# Reading a Nanobody Interface with a Bacterial Carrier Domain

Target, a bacterial carrier domain-containing protein: MGHAGRVRATFLDLVQTSDAAPPPDPFVRDIVDILRRVSRLPIEPTLDSELLADLGFDSLQVLELVGEIEDHFKITVPPNDLARVRTVAQVAAEVRALVATPERRA

Starting nanobody: QVQLVESGGGSVQAGGSLRLSCAASGRTSSIVATAWFRQAPGKERENVAVIVSSNGRTYYAESVKGRFTISRDNAKNTVYLQMNSLKPEDTAVYYCAAIDPDNNKNYLLDMFAYWGQGTQVTVSS

The predicted pose of the binder on its target:
């Protein structure tokens, strides 16, 4: 019986059973708003949404997204940190880490 | 169908400056962004700076922020890296790379489809 897996479903179950989709993370809410502006398509991003494969972003839109994120969160994004992100959850995690790092505040 | 040629590398003492050039030829109007990468002996290649073609927005690695400046001359299809206050740890082969919108990948770093041959920068103490 794996110890690492026994609690993870509880949080997701609580979120998924809500009729409203309350964003428990204000970084995710703001990032979703930015995604909708950059996309120019009516998208409904989820944490697991892939920017390119699911949301239809191209490389220019990814660079536009990074610029909007920097402006909104007042951070500087190292280009290598975003090189490995693929999903909305990964973007949110990177933004949260940068905001928490005083050297990266703009 | 884009070709990139770097120039301007060389040897310099710590505290000195160099300017690298990346001349692009071919279908240069399709370039979305141009970047400088570097690879020091025994280390992985790292992105140093990026410039976006459409709006001129720039991004810098923390290790070079405030010392290096990326810029573009649209008339010459050339991107520059002005490197000031050079340190021995800046010693590396520097590569120019470019993103094309037709190169649709899952990760930003993998979007760089075109690469130059590299130019050596050596900073002695």
């Amino acid at each position: 019986m794996g110890h690492a897996g026994r609690v993870r479903a509880t949080f997701l179950d609580l979120v998924q059973t809500s009729d409203a989709a309350p964003p428990p993370d204000p970084f995710v809410r703001d990032i979703v708003d930015i995604l909708r502006r950059v996309s120019r398509l009516p998208i409904e991003p989820t944490l697991d949404s892939e920017l390119l494969a699911d949301l239809g972003f191209d490389s220019l839109q990814v660079l536009e997204l990074v610029g909007e994120i920097e402006d909104h969160f007042k951070i500087t994004v190292p280009p290598n940190d975003l090189a490995r992100v693929r999903t909305v959850a990964q973007v949110a995690a990177e933004v949260r880490a940068l905001v928490a790092t005083p050297e990266r505040r703009a | 169908q884009v070709q990139l040629v770097e120039s301007g590398g060389g040897s310099v003492q710590a505290g000195g400056s160099l300017r690298l050039s990346c001349a692009a030829s071919g279908r240069t109007s399709s370039i979305v962004a141009t970047a400088w990468f570097r690879q020091a002996p025994g280390k992985e290649r790292e992105n140093v700076a990026v410039i976006v073609s459409s709006n001129g927005r720039t991004y810098y690695a923390e290790s070079v922020k405030g010392r290096f400046t990326i810029s573009r001359d649209n008339a010459k299809n050339t991107v520059y890296l002005q490197m000031n206050s050079l340190k021995p740890e800046d010693t590396a082969v520097y590569y120019c790379a470019a993103i094309d919108p037709d190169n649709n990948k899952n990760y930003l770093l993998d979007m760089f489809a075109y690469w130059g041959q590299g130019t050596q920068v050596t900073v002695s103490s």

The site combined a helical stretch, running from target Ser59 and Leu63 to the acidic Glu70 and Asp71, with a neighbouring segment from Pro79 to Arg86. The binder's CDR2 loop lay against the helix, while CDR3 reached target Ala83 and Arg86. Numbering is sequential along each chain, not an antibody scheme, and residues belong to the binder unless assigned to the target.

Every structure and binding effect here was computed, not measured. Each variant was built from, and compared with, the best design so far, called the incumbent.

## The CDR2 and CDR3 loops

When the binder was mutated from tyrosine 59 to lysine, asparagine 104 to glycine, tyrosine 107 to arginine and leucine 109 to methionine, it was predicted to bind less strongly. No reliable complex emerged. Tyr59 had rested on target Val66 and Glu70, and Tyr107 on Ala83 through Arg86. Replacing both rings with flexible cations probably cost packing, although no single mutation could be blamed.

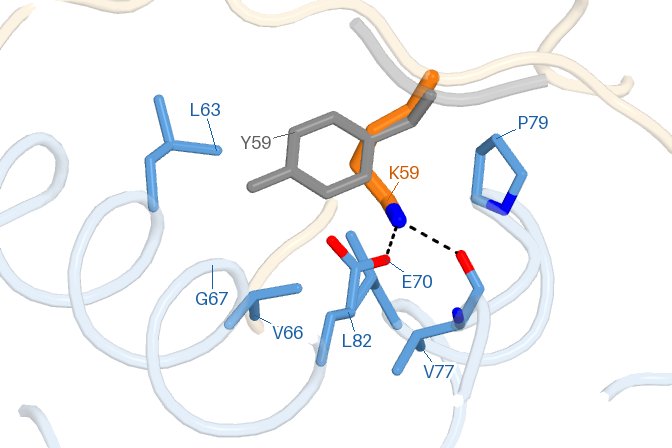
Tyrosine 59 to lysine near target Val66, Glu70 and Pro79, with the old side chain gray, the new one orange and target residues blue. Here and below, any dashes link polar atoms that lie close in one sampled model; the text follows the consensus of the predictions, so the two can differ.

Computed against the incumbent, arginine 57 to threonine with asparagine 104 to phenylalanine was negative for binding. The pose became uncertain. Asn104 had only grazed the target, whereas Arg57 had formed salt bridges with target Glu70 and Asp71, which a short, neutral threonine could not reproduce.

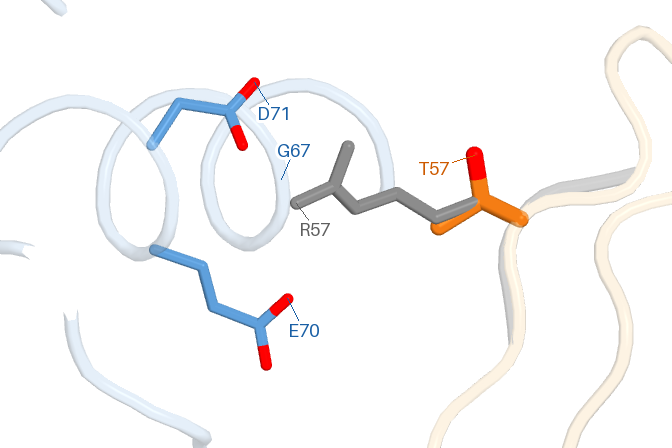
Arginine 57 to threonine, overlaid on the earlier pose, beside target Gly67, Glu70 and Asp71.

The variant combining tyrosine 59 to threonine, asparagine 106 to tryptophan, tyrosine 107 to tryptophan and leucine 109 to tyrosine was predicted to be affinity-reducing. It could not be placed with confidence. Losing Tyr59's packing or crowding the surface near target Arg86 with large rings might each have contributed.

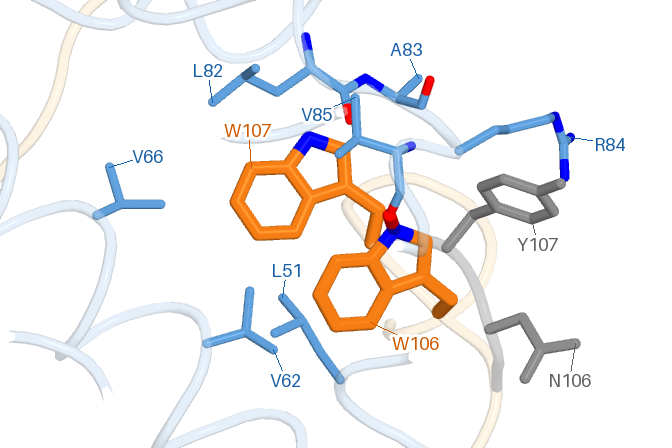
Tyrosine 107 and asparagine 106 to tryptophan, with target Leu82, Ala83, Arg84 and Val85.

With the incumbent as baseline, asparagine 106 to glutamate with leucine 108 to tryptophan raised predicted affinity. Position 106 left target Arg86 and merely brushed Leu52. Position 108 moved from target Leu63 and Ala83 onto Val62 and Leu82, where the broad indole plausibly covered more nonpolar surface. Both mutations were carried forward.

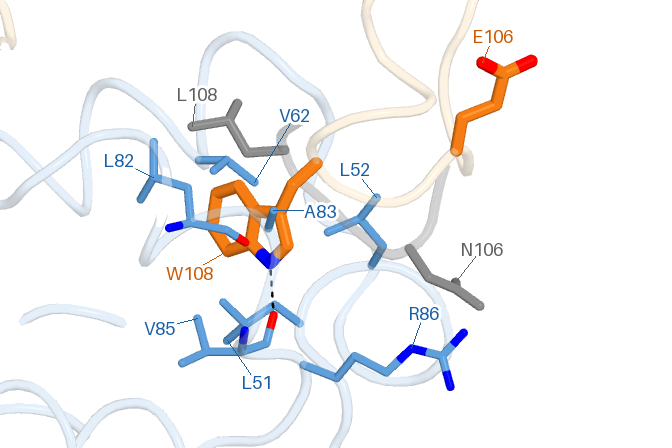
Leucine 108 to tryptophan and asparagine 106 to glutamate, with target Leu52, Val62, Leu82 and Arg86.

## Along the target helix

Mutated from isoleucine 99 to aspartate, asparagine 104 to glutamate, lysine 105 to glutamate and methionine 111 to threonine, the binder was expected to bind far less strongly. No dependable pose remained. Asn104 had touched target Asp58, so added negative charge may have been repelled, and the shorter threonine may have lost Met111's contact with target Ser59.

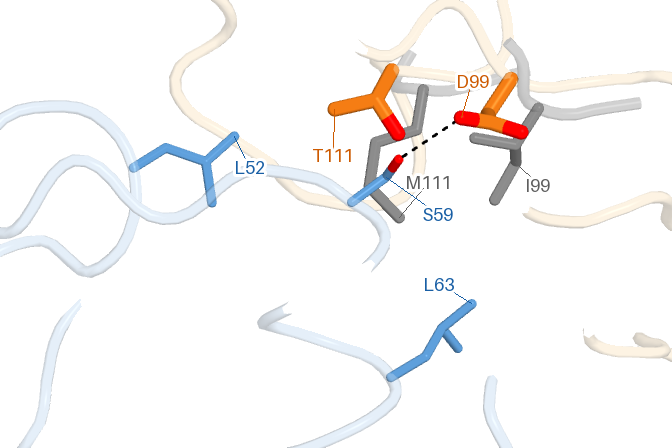
Methionine 111 to threonine and isoleucine 99 to aspartate near target Leu52, Ser59 and Leu63.

Arginine 57 to serine, computed against the incumbent, was strongly negative for binding. This lone mutation left the complex without a trustworthy pose. Serine had neither the length nor the charge to pair with target Glu70 and Asp71, suggesting that those salt bridges anchored CDR2.

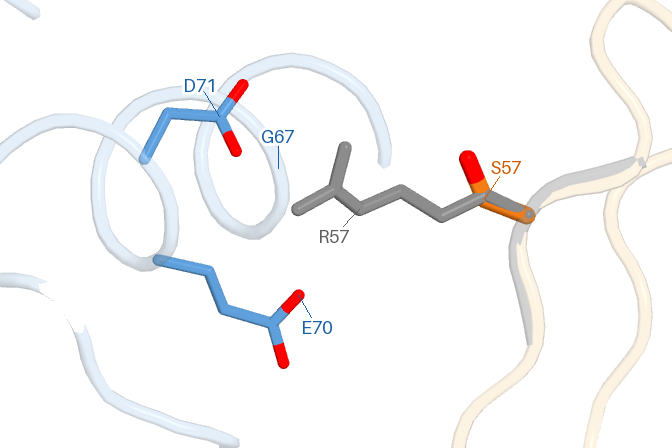
Arginine 57 to serine, overlaid on the earlier pose, with target Gly67, Glu70 and Asp71.

The tyrosine 59 to isoleucine variant was predicted to be sharply affinity-reducing. Isoleucine kept contact with target Val66 and Pro79 but lost Glu70, and a backbone hydrogen bond from Tyr60 to target Arg104 disappeared. Branching close to the backbone may have fitted poorly here, but the contacts alone did not explain so large a drop.

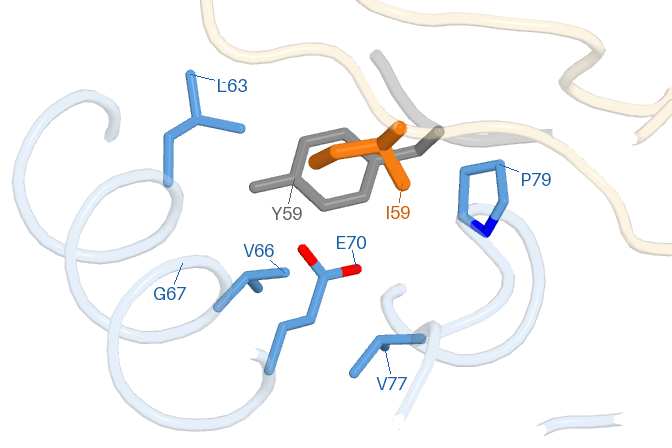
Tyrosine 59 to isoleucine beside target Val66, Glu70 and Pro79.

Relative to the incumbent, valine 32 to isoleucine, asparagine 104 to threonine, lysine 105 to arginine and glutamate 106 to valine together lowered predicted affinity. Little changed locally: position 32 still met target Leu60, and position 104 still met target Asp58. Tyr59 gained hydrogen bonds to the target backbone while Tyr60 lost its own, leaving no clear cause.

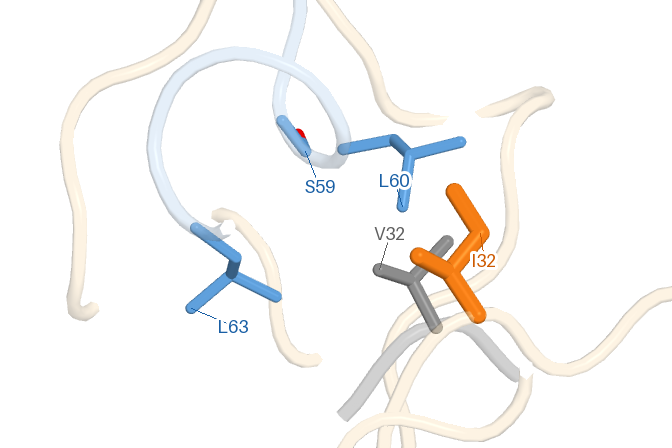
Valine 32 to isoleucine near target Ser59, Leu60 and Leu63.

When tyrosine 59 was mutated to phenylalanine, the binder was predicted to bind more strongly. The ring kept target Val66 and Glu70 and exchanged Pro79 for Leu63 and Gly67. Tyr60 again lost its hydrogen bond, so that bond was apparently dispensable. Removing the hydroxyl may have let the ring settle against the helix, and Phe59 joined the incumbent.

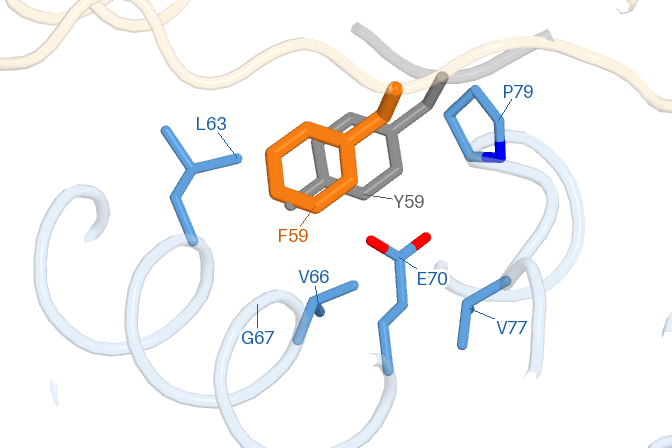
Tyrosine 59 to phenylalanine among target Leu63, Val66, Gly67 and Glu70.

In the computed comparison, valine 50 to lysine with serine 54 to aspartate was strongly negative for binding. The binder found no convincing placement. Val50 had sat against target Pro79, and Ser54 lay at the edge of target Leu60. Both mutations put charge beside nonpolar surface, where shedding water is costly, so either could have been responsible.

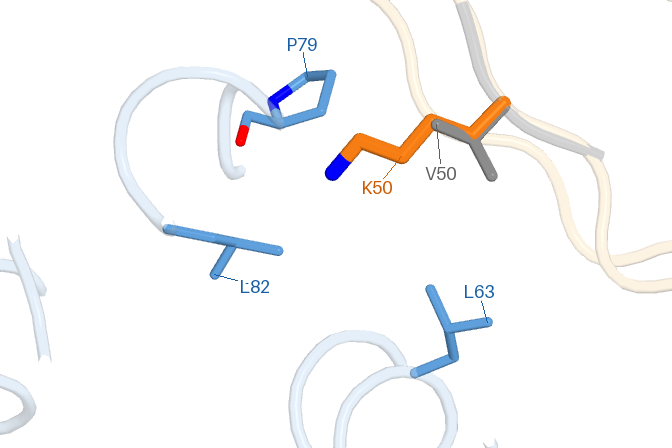
Valine 50 to lysine, overlaid on the earlier pose, near target Leu63, Pro79 and Leu82.

## The nonpolar patch and the acidic pair

The variant with isoleucine 99 to methionine, tyrosine 107 to phenylalanine, leucine 109 to phenylalanine and aspartate 110 to glycine was predicted to be affinity-enhancing. Tyr107 had hydrogen-bonded to target Arg86, but Phe107 nestled among target Leu51, Leu52, Val62, Leu82 and Val85, surroundings suited to a ring without a hydroxyl. Met99 met target Ser59 and Leu63 more fully, Phe109 reached target Ala83, and Gly110 made no lasting contact. All four were kept, and the credit could not be divided.

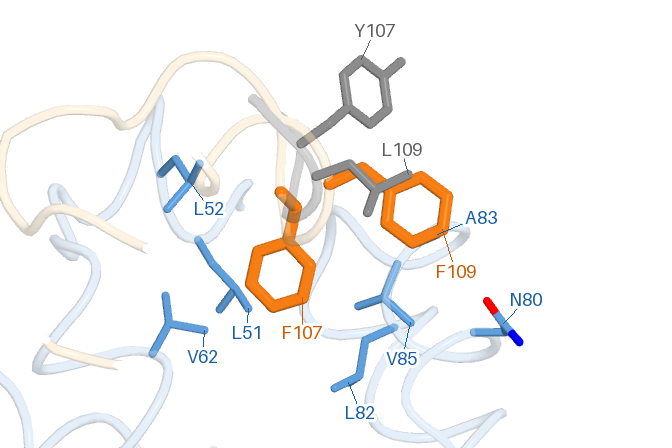
Tyrosine 107 and leucine 109 to phenylalanine, with target Leu51, Leu52, Val62, Leu82, Ala83 and Val85.

Against the new incumbent, arginine 57 to glycine greatly lowered predicted affinity. Position 57 lost its hold on the target, and Val50 slipped off target Pro79. The remodelled CDR3 evidently could not compensate for the missing salt bridges.

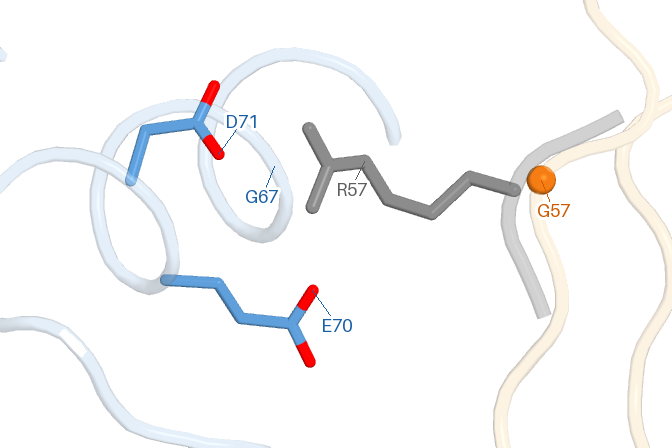
Arginine 57 to glycine opposite target Gly67, Glu70 and Asp71.

With arginine 57 mutated to leucine, the binder was expected to bind much less strongly. Leucine only skimmed target Leu63 and Gly67 and offered the acidic pair nothing, while Val32 and Ala33 lost target Leu63. Nonpolar bulk appeared to be no substitute for charge and reach.

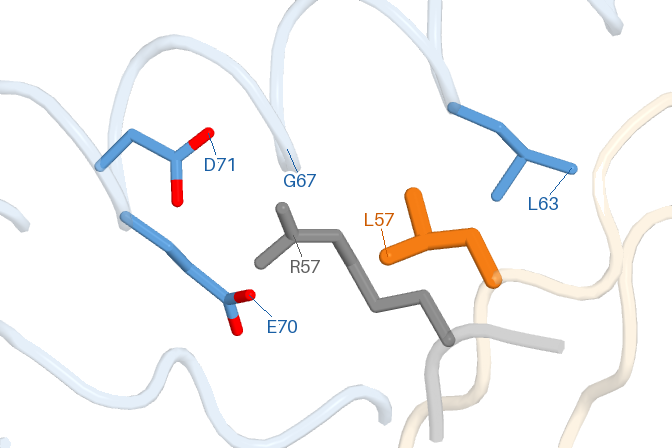
Arginine 57 to leucine near target Leu63, Gly67, Glu70 and Asp71.

Computed against the incumbent, arginine 57 to glutamate with phenylalanine 107 to leucine was heavily negative for binding. Glu57 replaced the salt bridges with a like charge. Leu107 retained target Leu52 and Val62 but lost Leu51, Leu82 and Val85. Since removing Arg57 alone had already been so costly, the smaller side chain's share remained unknown.

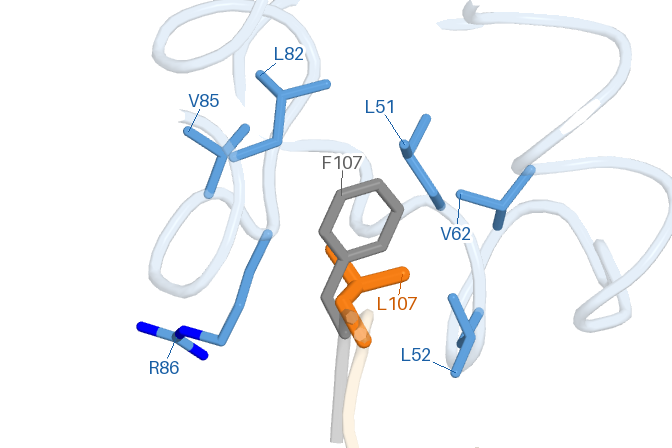
Phenylalanine 107 to leucine among target Leu51, Leu52, Val62, Leu82 and Val85.

## Around target Pro79

The tryptophan 108 to tyrosine variant was predicted to be affinity-reducing. Tyrosine still touched target Pro79 and Leu82, but gave up Val62, Leu63 and the hydrogen bond that Trp108 now made to Pro79's backbone. The indole's size and its NH donor probably both mattered.

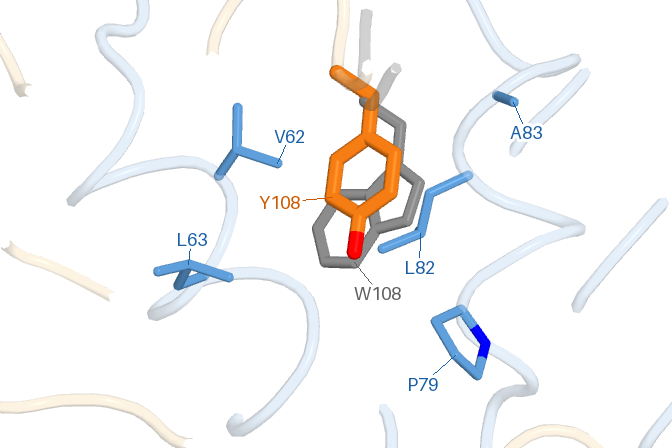
Tryptophan 108 to tyrosine with target Val62, Leu63, Pro79 and Leu82.

Phenylalanine 59 to tyrosine with asparagine 103 to serine kept predicted affinity near the incumbent's baseline. Either ring lay on target Val66, Glu70 and Pro79, and Ser103 picked up target Asp58. The hydroxyl may have mattered little in this background, or serine may have offset it. The incumbent stayed.

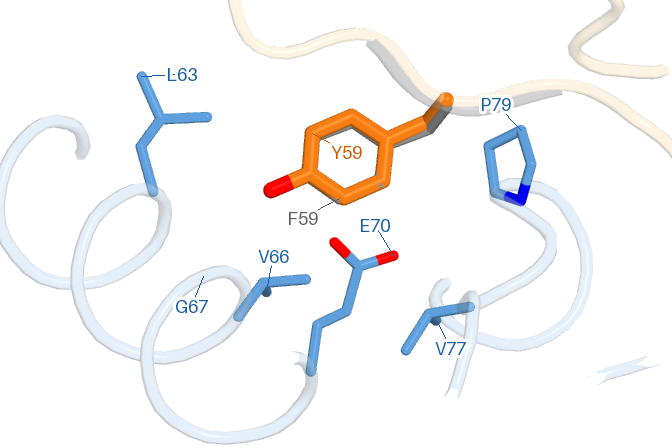
Phenylalanine 59 to tyrosine beside target Val66, Glu70 and Pro79.

When phenylalanine 59 was mutated to leucine, the binder was predicted to bind more strongly, and Leu59 was kept. It held target Val66 and Pro79 and released Glu70, so neither a ring nor that contact seemed necessary. Isoleucine had touched the same residues yet fared badly. Leucine's more distant branch point, or the altered CDR3, might explain the difference, since the contacts did not.

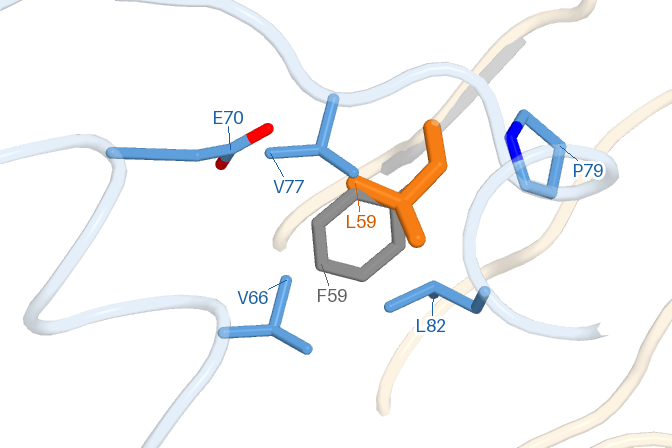
Phenylalanine 59 to leucine near target Val66, Glu70 and Pro79.

## The interface as a whole

That variant was the best overall, with a confidently modelled interface and far better predicted binding than the start. It carried Leu59, Met99, Glu106, Phe107, Trp108, Phe109 and Gly110.

Its sequence: QVQLVESGGGSVQAGGSLRLSCAASGRTSSIVATAWFRQAPGKERENVAVIVSSNGRTLYAESVKGRFTISRDNAKNTVYLQMNSLKPEDTAVYYCAAMDPDNNKEFWFGMFAYWGQGTQVTVSS

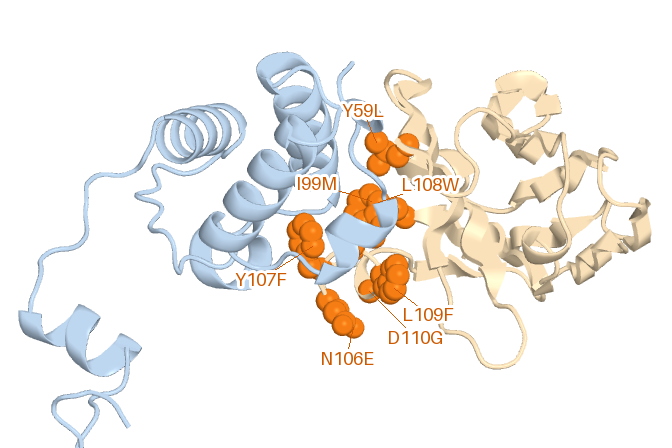
The final complex, with the target pale blue, the binder pale orange and side chains differing from the start as orange spheres.

The predictions favored a charged anchor beside a broad nonpolar contact. Arg57, paired with target Glu70 and Asp71, was the clearest requirement, as every replacement tried did worse. Position 59 did best with leucine against target Val66 and Pro79, and also accepted aromatic rings. Tryptophan at 108 covered target Val62, Leu63 and Leu82 while hydrogen-bonding to Pro79's backbone. Phe107 filled the adjoining hydrophobic patch, supported by Met99 and Phe109, though these were favored only as a group.

The predictions argued against losing the arginine at 57, placing isoleucine at 59 or shrinking the ring at 108. Less certainly, because those mutations came in combinations, they disfavored charges beside nonpolar target surface and extra acidic residues near target Asp58.